Engineer: A tryptophan on a loop, near two helix glutamates, marks this site on a DUF86 domain-containing protein from a Betaproteobacteria bacterium. The binder is a nanobody, and numbering is sequential along each chain.

Target: MNVEELKRRAITFEEELKAICDQSPEATAFAKYEPIVEVIRRAKAGQIVGPEQIPGMHYWHFETEILWKYEAMAEAFSRFSLLLSGLER

Starting nanobody: QVQLVESGGGLAKPGGSLRLSCVATGTGFRYNRRGWYRQAPGKDRELVAEITYDGKTNYADSVKGRFTISRDDAKNAVYLQMSDLKSEDTAVYYCNIRKYDLVNGVLLRLDYWGQGTRVTVSS

A model of the two together, with the target as the first chain:
């Protein structure tokens, strides 16, 4: 697990979440989604040392448009989740 | 699977016009970025034009004012209107679609490319 790169990607992802947070009720809800908030906090603190998955993402993907409507946020999350999962070294 | 089919390439004279078309098969393209790239012999592939899901456009400096990108979401299509063609526009033109998809908790960025359509500008 590249802890320093994961921290950098978490910071970028958090920045993009803040940028969209007030643009819709769905964006506000996603930005406050506790598993997302918690995993970002732990990644920034260097506390994630092995692969993880974020719970509940099926809802956000299939029941909302959040993961593809805001492209800069979607890219930041894509990069973060790829490294978090262990699919990227 | 997603397939992209480019058409509209061919031979043009300097100052002429061509219209490239790219039609995609598949689903979920409403919110995807779409673009046109080109590759001249011996050069790297370069961005020509791109259009976001909400219609915002970006162009390479070399084509600004001469080329126009547009999209038709009902037909799953993207277009490149090329005007005032120059010999330096000679290249193979590729359509690109960028999609985000959730697979096993990972949001993957997927780029789809067509096989290309040749544009030749010569007197």
């Amino acid at each position: 697990m590249n802890v320093e790169e994961l921290k950098r990607r978490a910071i970028t992802f958090e920045e993009e979440l803040k940028a969209i947070c007030d643009q819709s009720p769905e964006a506000t809800a996603f930005a406050k989604y506790e598993p997302i908030v918690e995993v970002i906090r732990r990644a920034k603190a260097g506390q994630i040392v092995g692969p993880e998955q974020i719970p509940g993402m099926h809802y956000w993907h299939f029941e909302t448009e959040i993961l593809w409507k805001y492209e800069a946020m979607a890219e930041a999350f894509s990069r973060f989740s790829l490294l978090l999962s262990g699919l990227e070294r | 699977q997603v397939q992209l089919v480019e058409s509209g390439g061919g031979l043009a004279k300097p100052g002429g016009s061509l219209r490239l078309s790219c039609v995609a098969t598949g689903t979920g393209f409403r919110y995807n970025r779409r673009g046109w790239y080109r590759q001249a012999p011996g050069k790297d592939r370069e961005l020509v034009a791109e259009i976001t899901y909400d219609g915002k456009t970006n162009y390479a400096d070399s084509v600004k004012g001469r080329f126009t990108i547009s999209r038709d979401d009902a037909k799953n299509a993207v277009y490149l209107q090329m005007s005032d063609l120059k010999s330096e526009d000679t290249a193979v033109y590729y359509c690109n679609i960028r999609k985000y998809d959730l697979v096993n908790g990972v949001l993957l960025r997927l780029d789809y490319w067509g096989q290309g359509t040749r544009v030749t500008v010569s007197s």

Analyst: Every structure and outcome here is computed, and none is measured. Each variant is compared with the reference, the best design so far.

Engineer: Take R30Q+Y100V. R30 in CDR1 grazes target E65, while Y100 in CDR3 lies against target E71, A74, E75 and S78, hydrogen-bonding to E75.

Analyst: The predicted effect is strongly negative. No reliable pose emerges. Valine may be too short to cover that helix, but either mutation could be responsible.

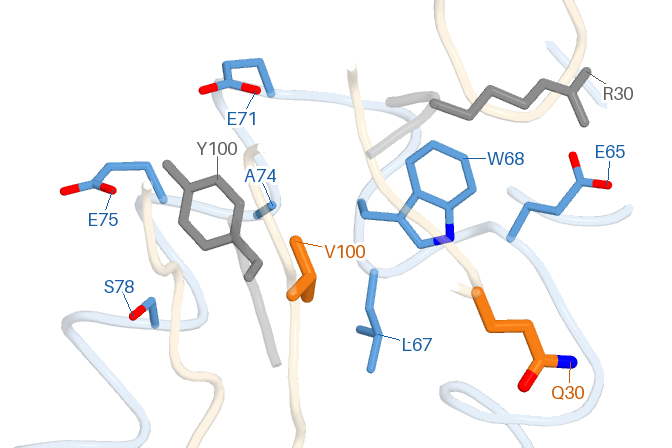
R30Q+Y100V near target E65, E71 and E75, with old side chains gray, new ones orange and target residues blue. The close-ups each come from a single predicted structure, whose polar contacts are dashed; a bond that most other predictions lack is treated as absent in the text.

Engineer: What about F29Y+Y31I in CDR1? F29 has no stable contact; Y31 hydrogen-bonds to target E65 and rests on W68 and K69.

Analyst: A large positive predicted effect makes this the reference. Y29 only brushes target F62, and I31 brushes W68. However, binder R30 now packs on W68 and bonds to the target's H61 backbone, while binder N32 bonds to W68's backbone. The loop may settle better as a whole.

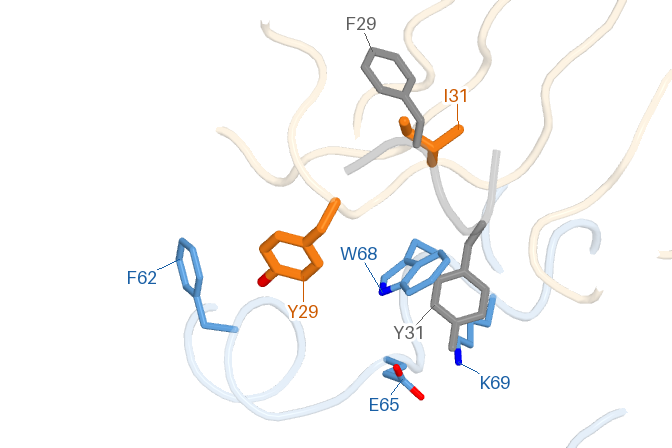
F29Y+Y31I beside target F62, E65, W68 and K69.

Engineer: And Y100H+L107V? Y100 covers the glutamate helix. L107, also in CDR3, touches target L67, A74, F77 and S78, with backbone bonds to S78 and S81.

Analyst: The predicted effect is negative, and large. H100 keeps the E75 bond but leaves E71; V107 loses A74 and the S81 bond. Thinner coverage of the helix may be the cost.

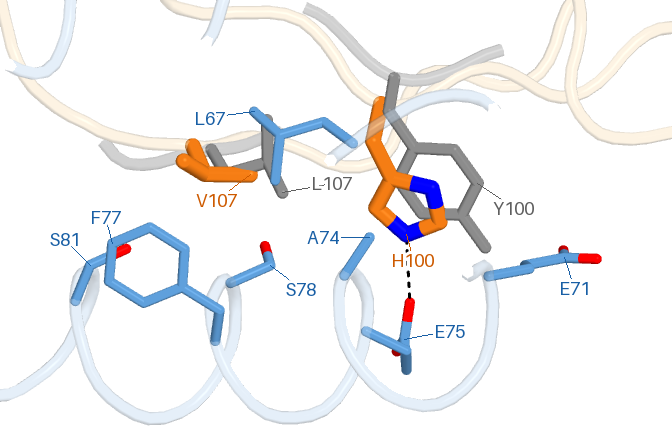
Y100H+L107V with target E71, A74, E75 and S81.

Engineer: Y100F+L102Y removes the hydroxyl that bonds to target E75 and enlarges a CDR3 leucine lying on target M57 and H61.

Analyst: The predicted effect is neutral, so the reference stays. F100 packs on target W68, A74 and E75, and Y102 adds L67 and F77. Either the hydroxyl is dispensable or extra packing offsets its loss.

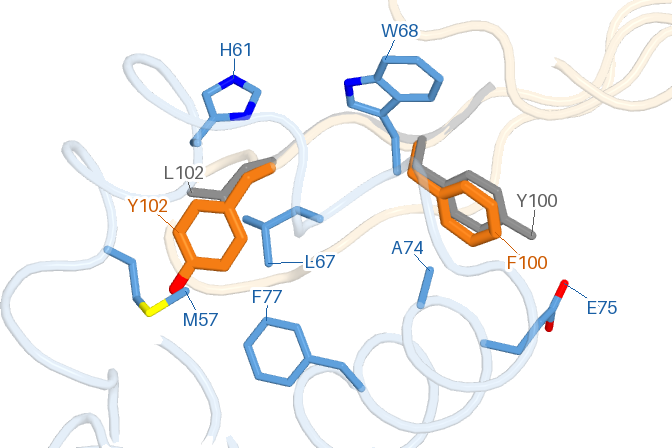
Y100F+L102Y among target M57, H61, E75 and F77.

Engineer: Suppose it is Y100F+D101R, where D101 only skims target H61?

Analyst: That pair has a negative predicted effect. F100 still covers the helix, and R101 still skims H61. The charge reversal is suspect, although this variant also lacks Y102's possible compensation.

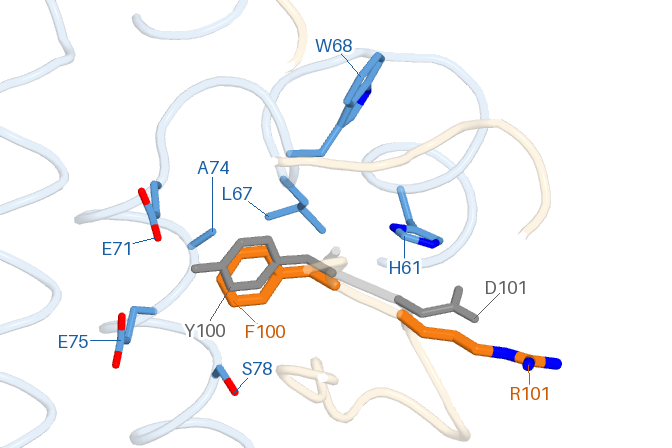
Y100F+D101R near target H61, E71 and E75.

Engineer: Consider R30Y+Y53L. R30 holds target W68 and the H61 backbone; Y53 in CDR2 leans on target W68 and K69.

Analyst: Here the predicted effect is heavily negative. Both new residues touch W68, but the H61 bond and position 53's K69 contact disappear. Packing on the tryptophan apparently cannot replace them.

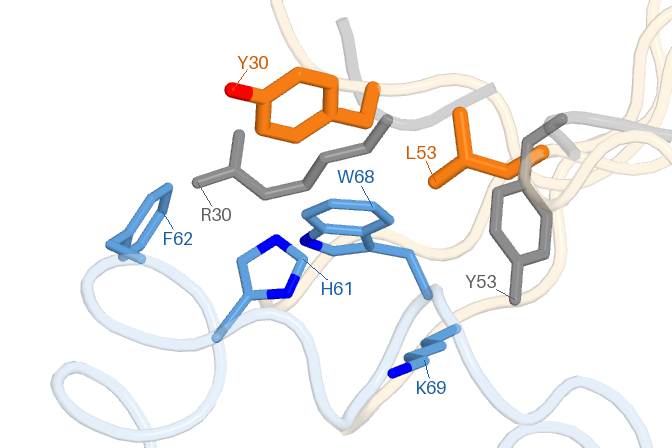
R30Y+Y53L around target H61, W68 and K69.

Engineer: Does R30Y+Y53I, replacing the same residues, behave differently?

Analyst: Its predicted effect is negative too, though less severe. The same contacts go, so they don't explain why isoleucine fares better than leucine.

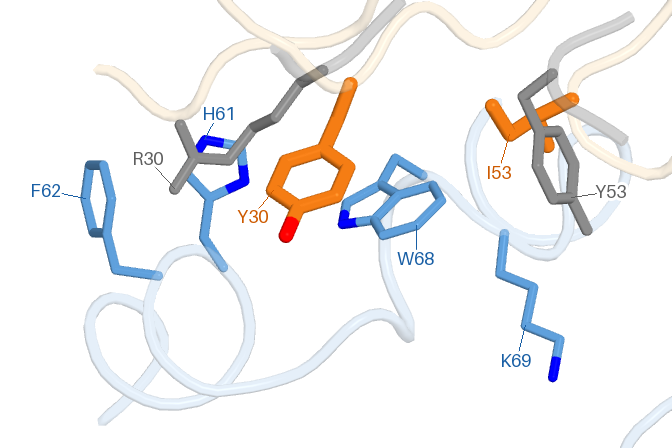
R30Y+Y53I around target H61, W68 and K69.

Engineer: Y100R+V106M puts a cation where tyrosine meets the glutamates, and lengthens a CDR3 valine touching target S81, L82 and L87.

Analyst: The predicted effect is sharply negative. M106 trades S81 for S85, and R100 forms salt bridges with target E71 and E75. But binder R33 loses its E71 bridge, and N32 its W68 bond. The arginines may compete.

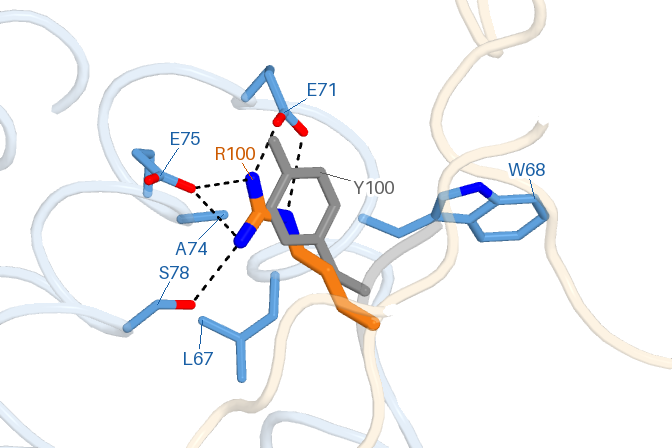
Y100R with target E71, A74, E75 and S78.

Engineer: How about R33F+Y53L? R33 in CDR1 pairs with target E71, and Y53 sits on target W68 and K69.

Analyst: It comes out with a negative predicted effect. L53 keeps both contacts, whereas F33 finds no lasting partner. The lost charge pair is a plausible cause, though the smaller residue at 53 may contribute.

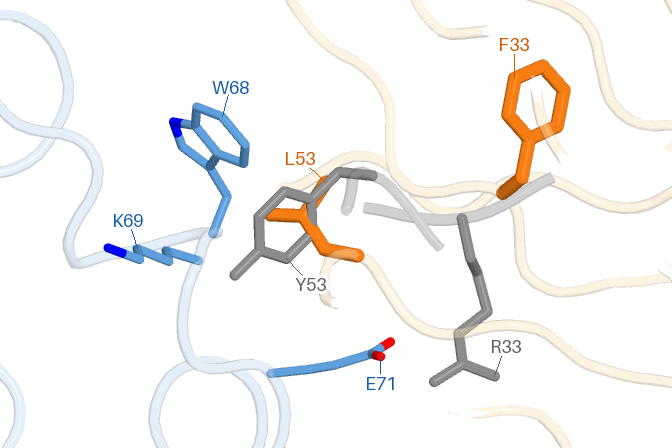
R33F+Y53L facing target W68, K69 and E71.

Engineer: In D101S+R109N, D101 is marginal at target H61, and R109 in CDR3 forms a salt bridge with target E75.

Analyst: A large negative effect is predicted. S101 stays marginal, N109 offers E75 only a neutral hydrogen bond, and binder R30 loses its H61 bond. Weaker charge pairing probably contributes.

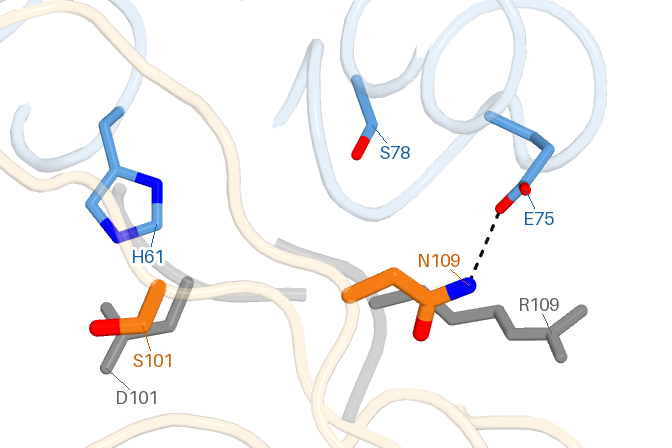
D101S+R109N near target H61, E75 and S78.

Engineer: What of R30T+I31K? R30 spans target H61 and W68, which I31 hardly reaches.

Analyst: The predicted effect is decidedly negative, a large drop. K31 packs on W68, but T30 loses hold of the target, and binder N32's W68 bond goes. Threonine seems too short to stand in for arginine.

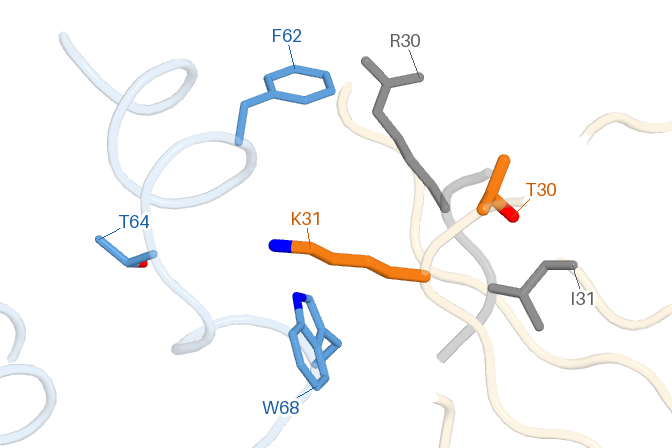
R30T+I31K near target F62, T64 and W68, with the old binder laid onto the new pose.

Engineer: Y100R+R109L replaces the tyrosine bonded to target E75 and the arginine paired with it.

Analyst: For this pair the predicted effect is strongly negative. R100 bridges both glutamates, L109 has no steady partner, and binder R33 again loses E71. Relocating the charge apparently doesn't preserve the arrangement.

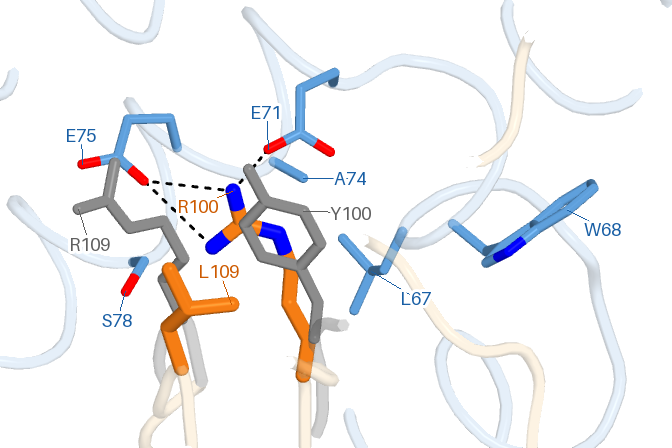
Y100R+R109L by target E71, A74 and E75.

Engineer: And Y100R+G105H, exchanging that helix-covering tyrosine and a CDR3 glycine that grazes target S81?

Analyst: The predicted effect is negative. H105 bonds to target Q53 and the I54 backbone, and R100 bridges the glutamates. Yet every Y100R variant loses binder R33's bridge and N32's W68 bond, suggesting that this arginine displaces CDR1.

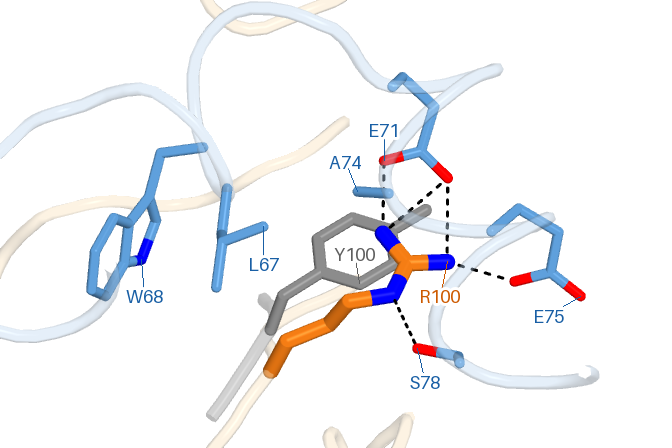
Y100R beside target W68, E71 and E75.

Engineer: L102A+R109Y changes the leucine on target M57 and H61, plus the arginine at target E75.

Analyst: Negative is the predicted effect here. Y109 spreads over target E71, A74 and E75, and binder R98 picks up an E75 bridge. But A102 loses contact, and CDR1 loses its bonds to the H61 and W68 backbones, which may outweigh those gains.

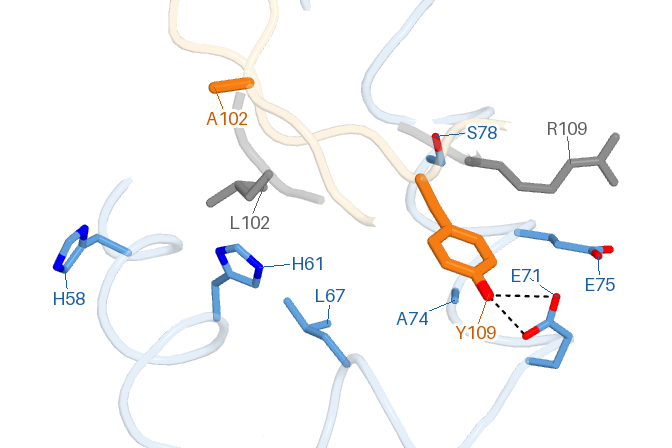
L102A+R109Y near target H61, E71, A74 and E75.

Engineer: What about V106I+L107G? V106 rests on target S81, L82 and L87; L107 fills the space by target L67, A74 and F77.

Analyst: The predicted effect is essentially nil, and the reference stands. I106 retains L82 and L87, while G107 keeps only a backbone bond to S81. Binder L102 now reaches F77, perhaps compensating for the missing leucine.

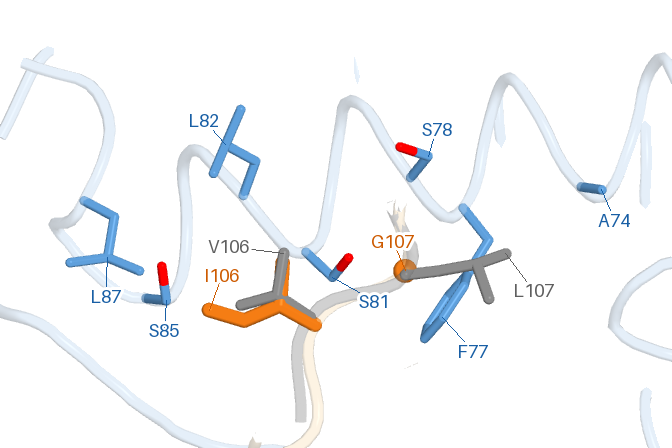
V106I+L107G against target F77, S81, L82 and L87.

Engineer: Take N32A+D54V. N32 bonds to the target's W68 backbone and touches E71; D54 in CDR2 has no steady contact.

Analyst: With a positive predicted effect, this becomes the reference. A32 and Y29 pack on target W68, V54 meets target K69, and binder Y53 bonds to target E65. Nonpolar packing along this loop seems to repay the lost bond, and removing an acid near the target's glutamates may help.

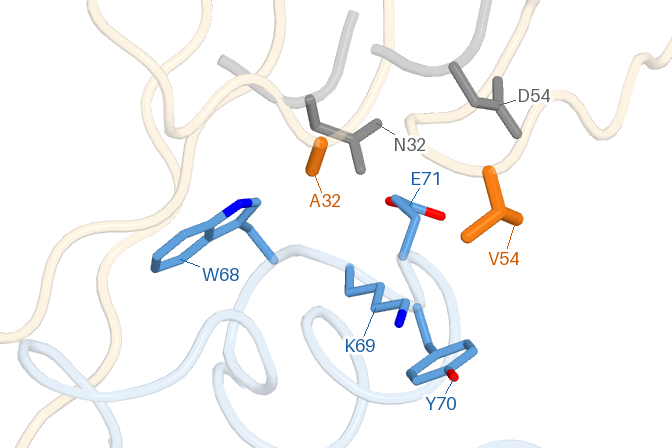
N32A+D54V along target W68, K69, Y70 and E71.

Engineer: And R34M+N104G? R34 in CDR1 makes no lasting target contact, and N104 in CDR3 bonds to target Q53 through its backbone.

Analyst: The predicted effect is positive, so both mutations carry forward. M34 stays off the target, and G104 keeps the Q53 bond, which needs no side chain. Binder T52 gains target E71 and V54 gains Y70, while other contacts, including Y53's E65 bond, fade. These shifts don't clearly explain the improvement.

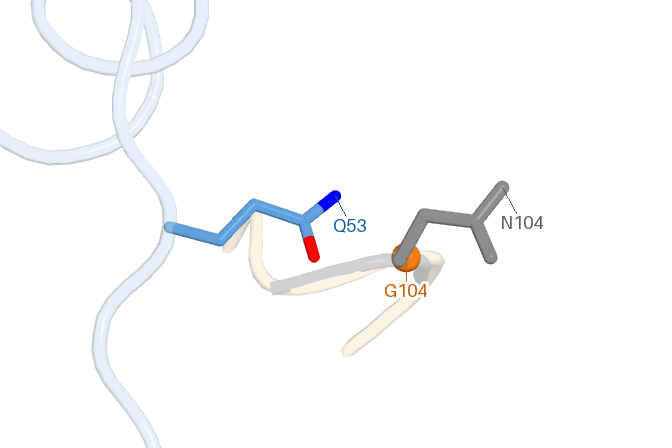
N104G beside target Q53.

Engineer: Which design is best overall?

Analyst: That one, carrying F29Y+Y31I+N32A+R34M+D54V+N104G. Its modelled interface is confident, and the predicted effect relative to the start is strongly positive.

Final nanobody: QVQLVESGGGLAKPGGSLRLSCVATGTGYRIARMGWYRQAPGKDRELVAEITYVGKTNYADSVKGRFTISRDDAKNAVYLQMSDLKSEDTAVYYCNIRKYDLVGGVLLRLDYWGQGTRVTVSS

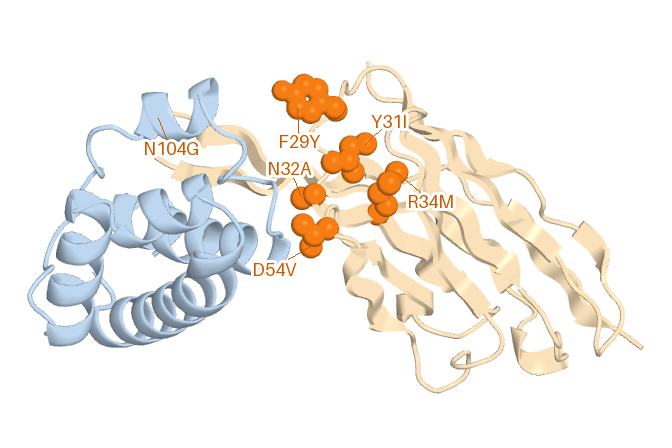
The whole final complex, with the target pale blue, the binder pale orange and side chains differing from the start as orange spheres.

Engineer: What does this target want from a binder?

Analyst: The predictions favor binder arginines at 33 and 98 for target E71 and at 109 for E75, with an aromatic ring at 100 across that helix. Around target W68, K69 and Y70, they favor binder Y29, R30, Y53 and V54, with nonpolar residues at 31 and 32. Binder 102 and 106 suit hydrophobic side chains facing target M57 and L82 respectively, and D101 bonds to target H61. Binder 104 and 107 supply backbone bonds and can accept glycine in the combinations seen.

They disfavor arginine at 100, replacing R30, R33, Y53, D101 or R109, and trimming 102 to alanine. Since the mutations come in pairs, each single-position preference remains an inference.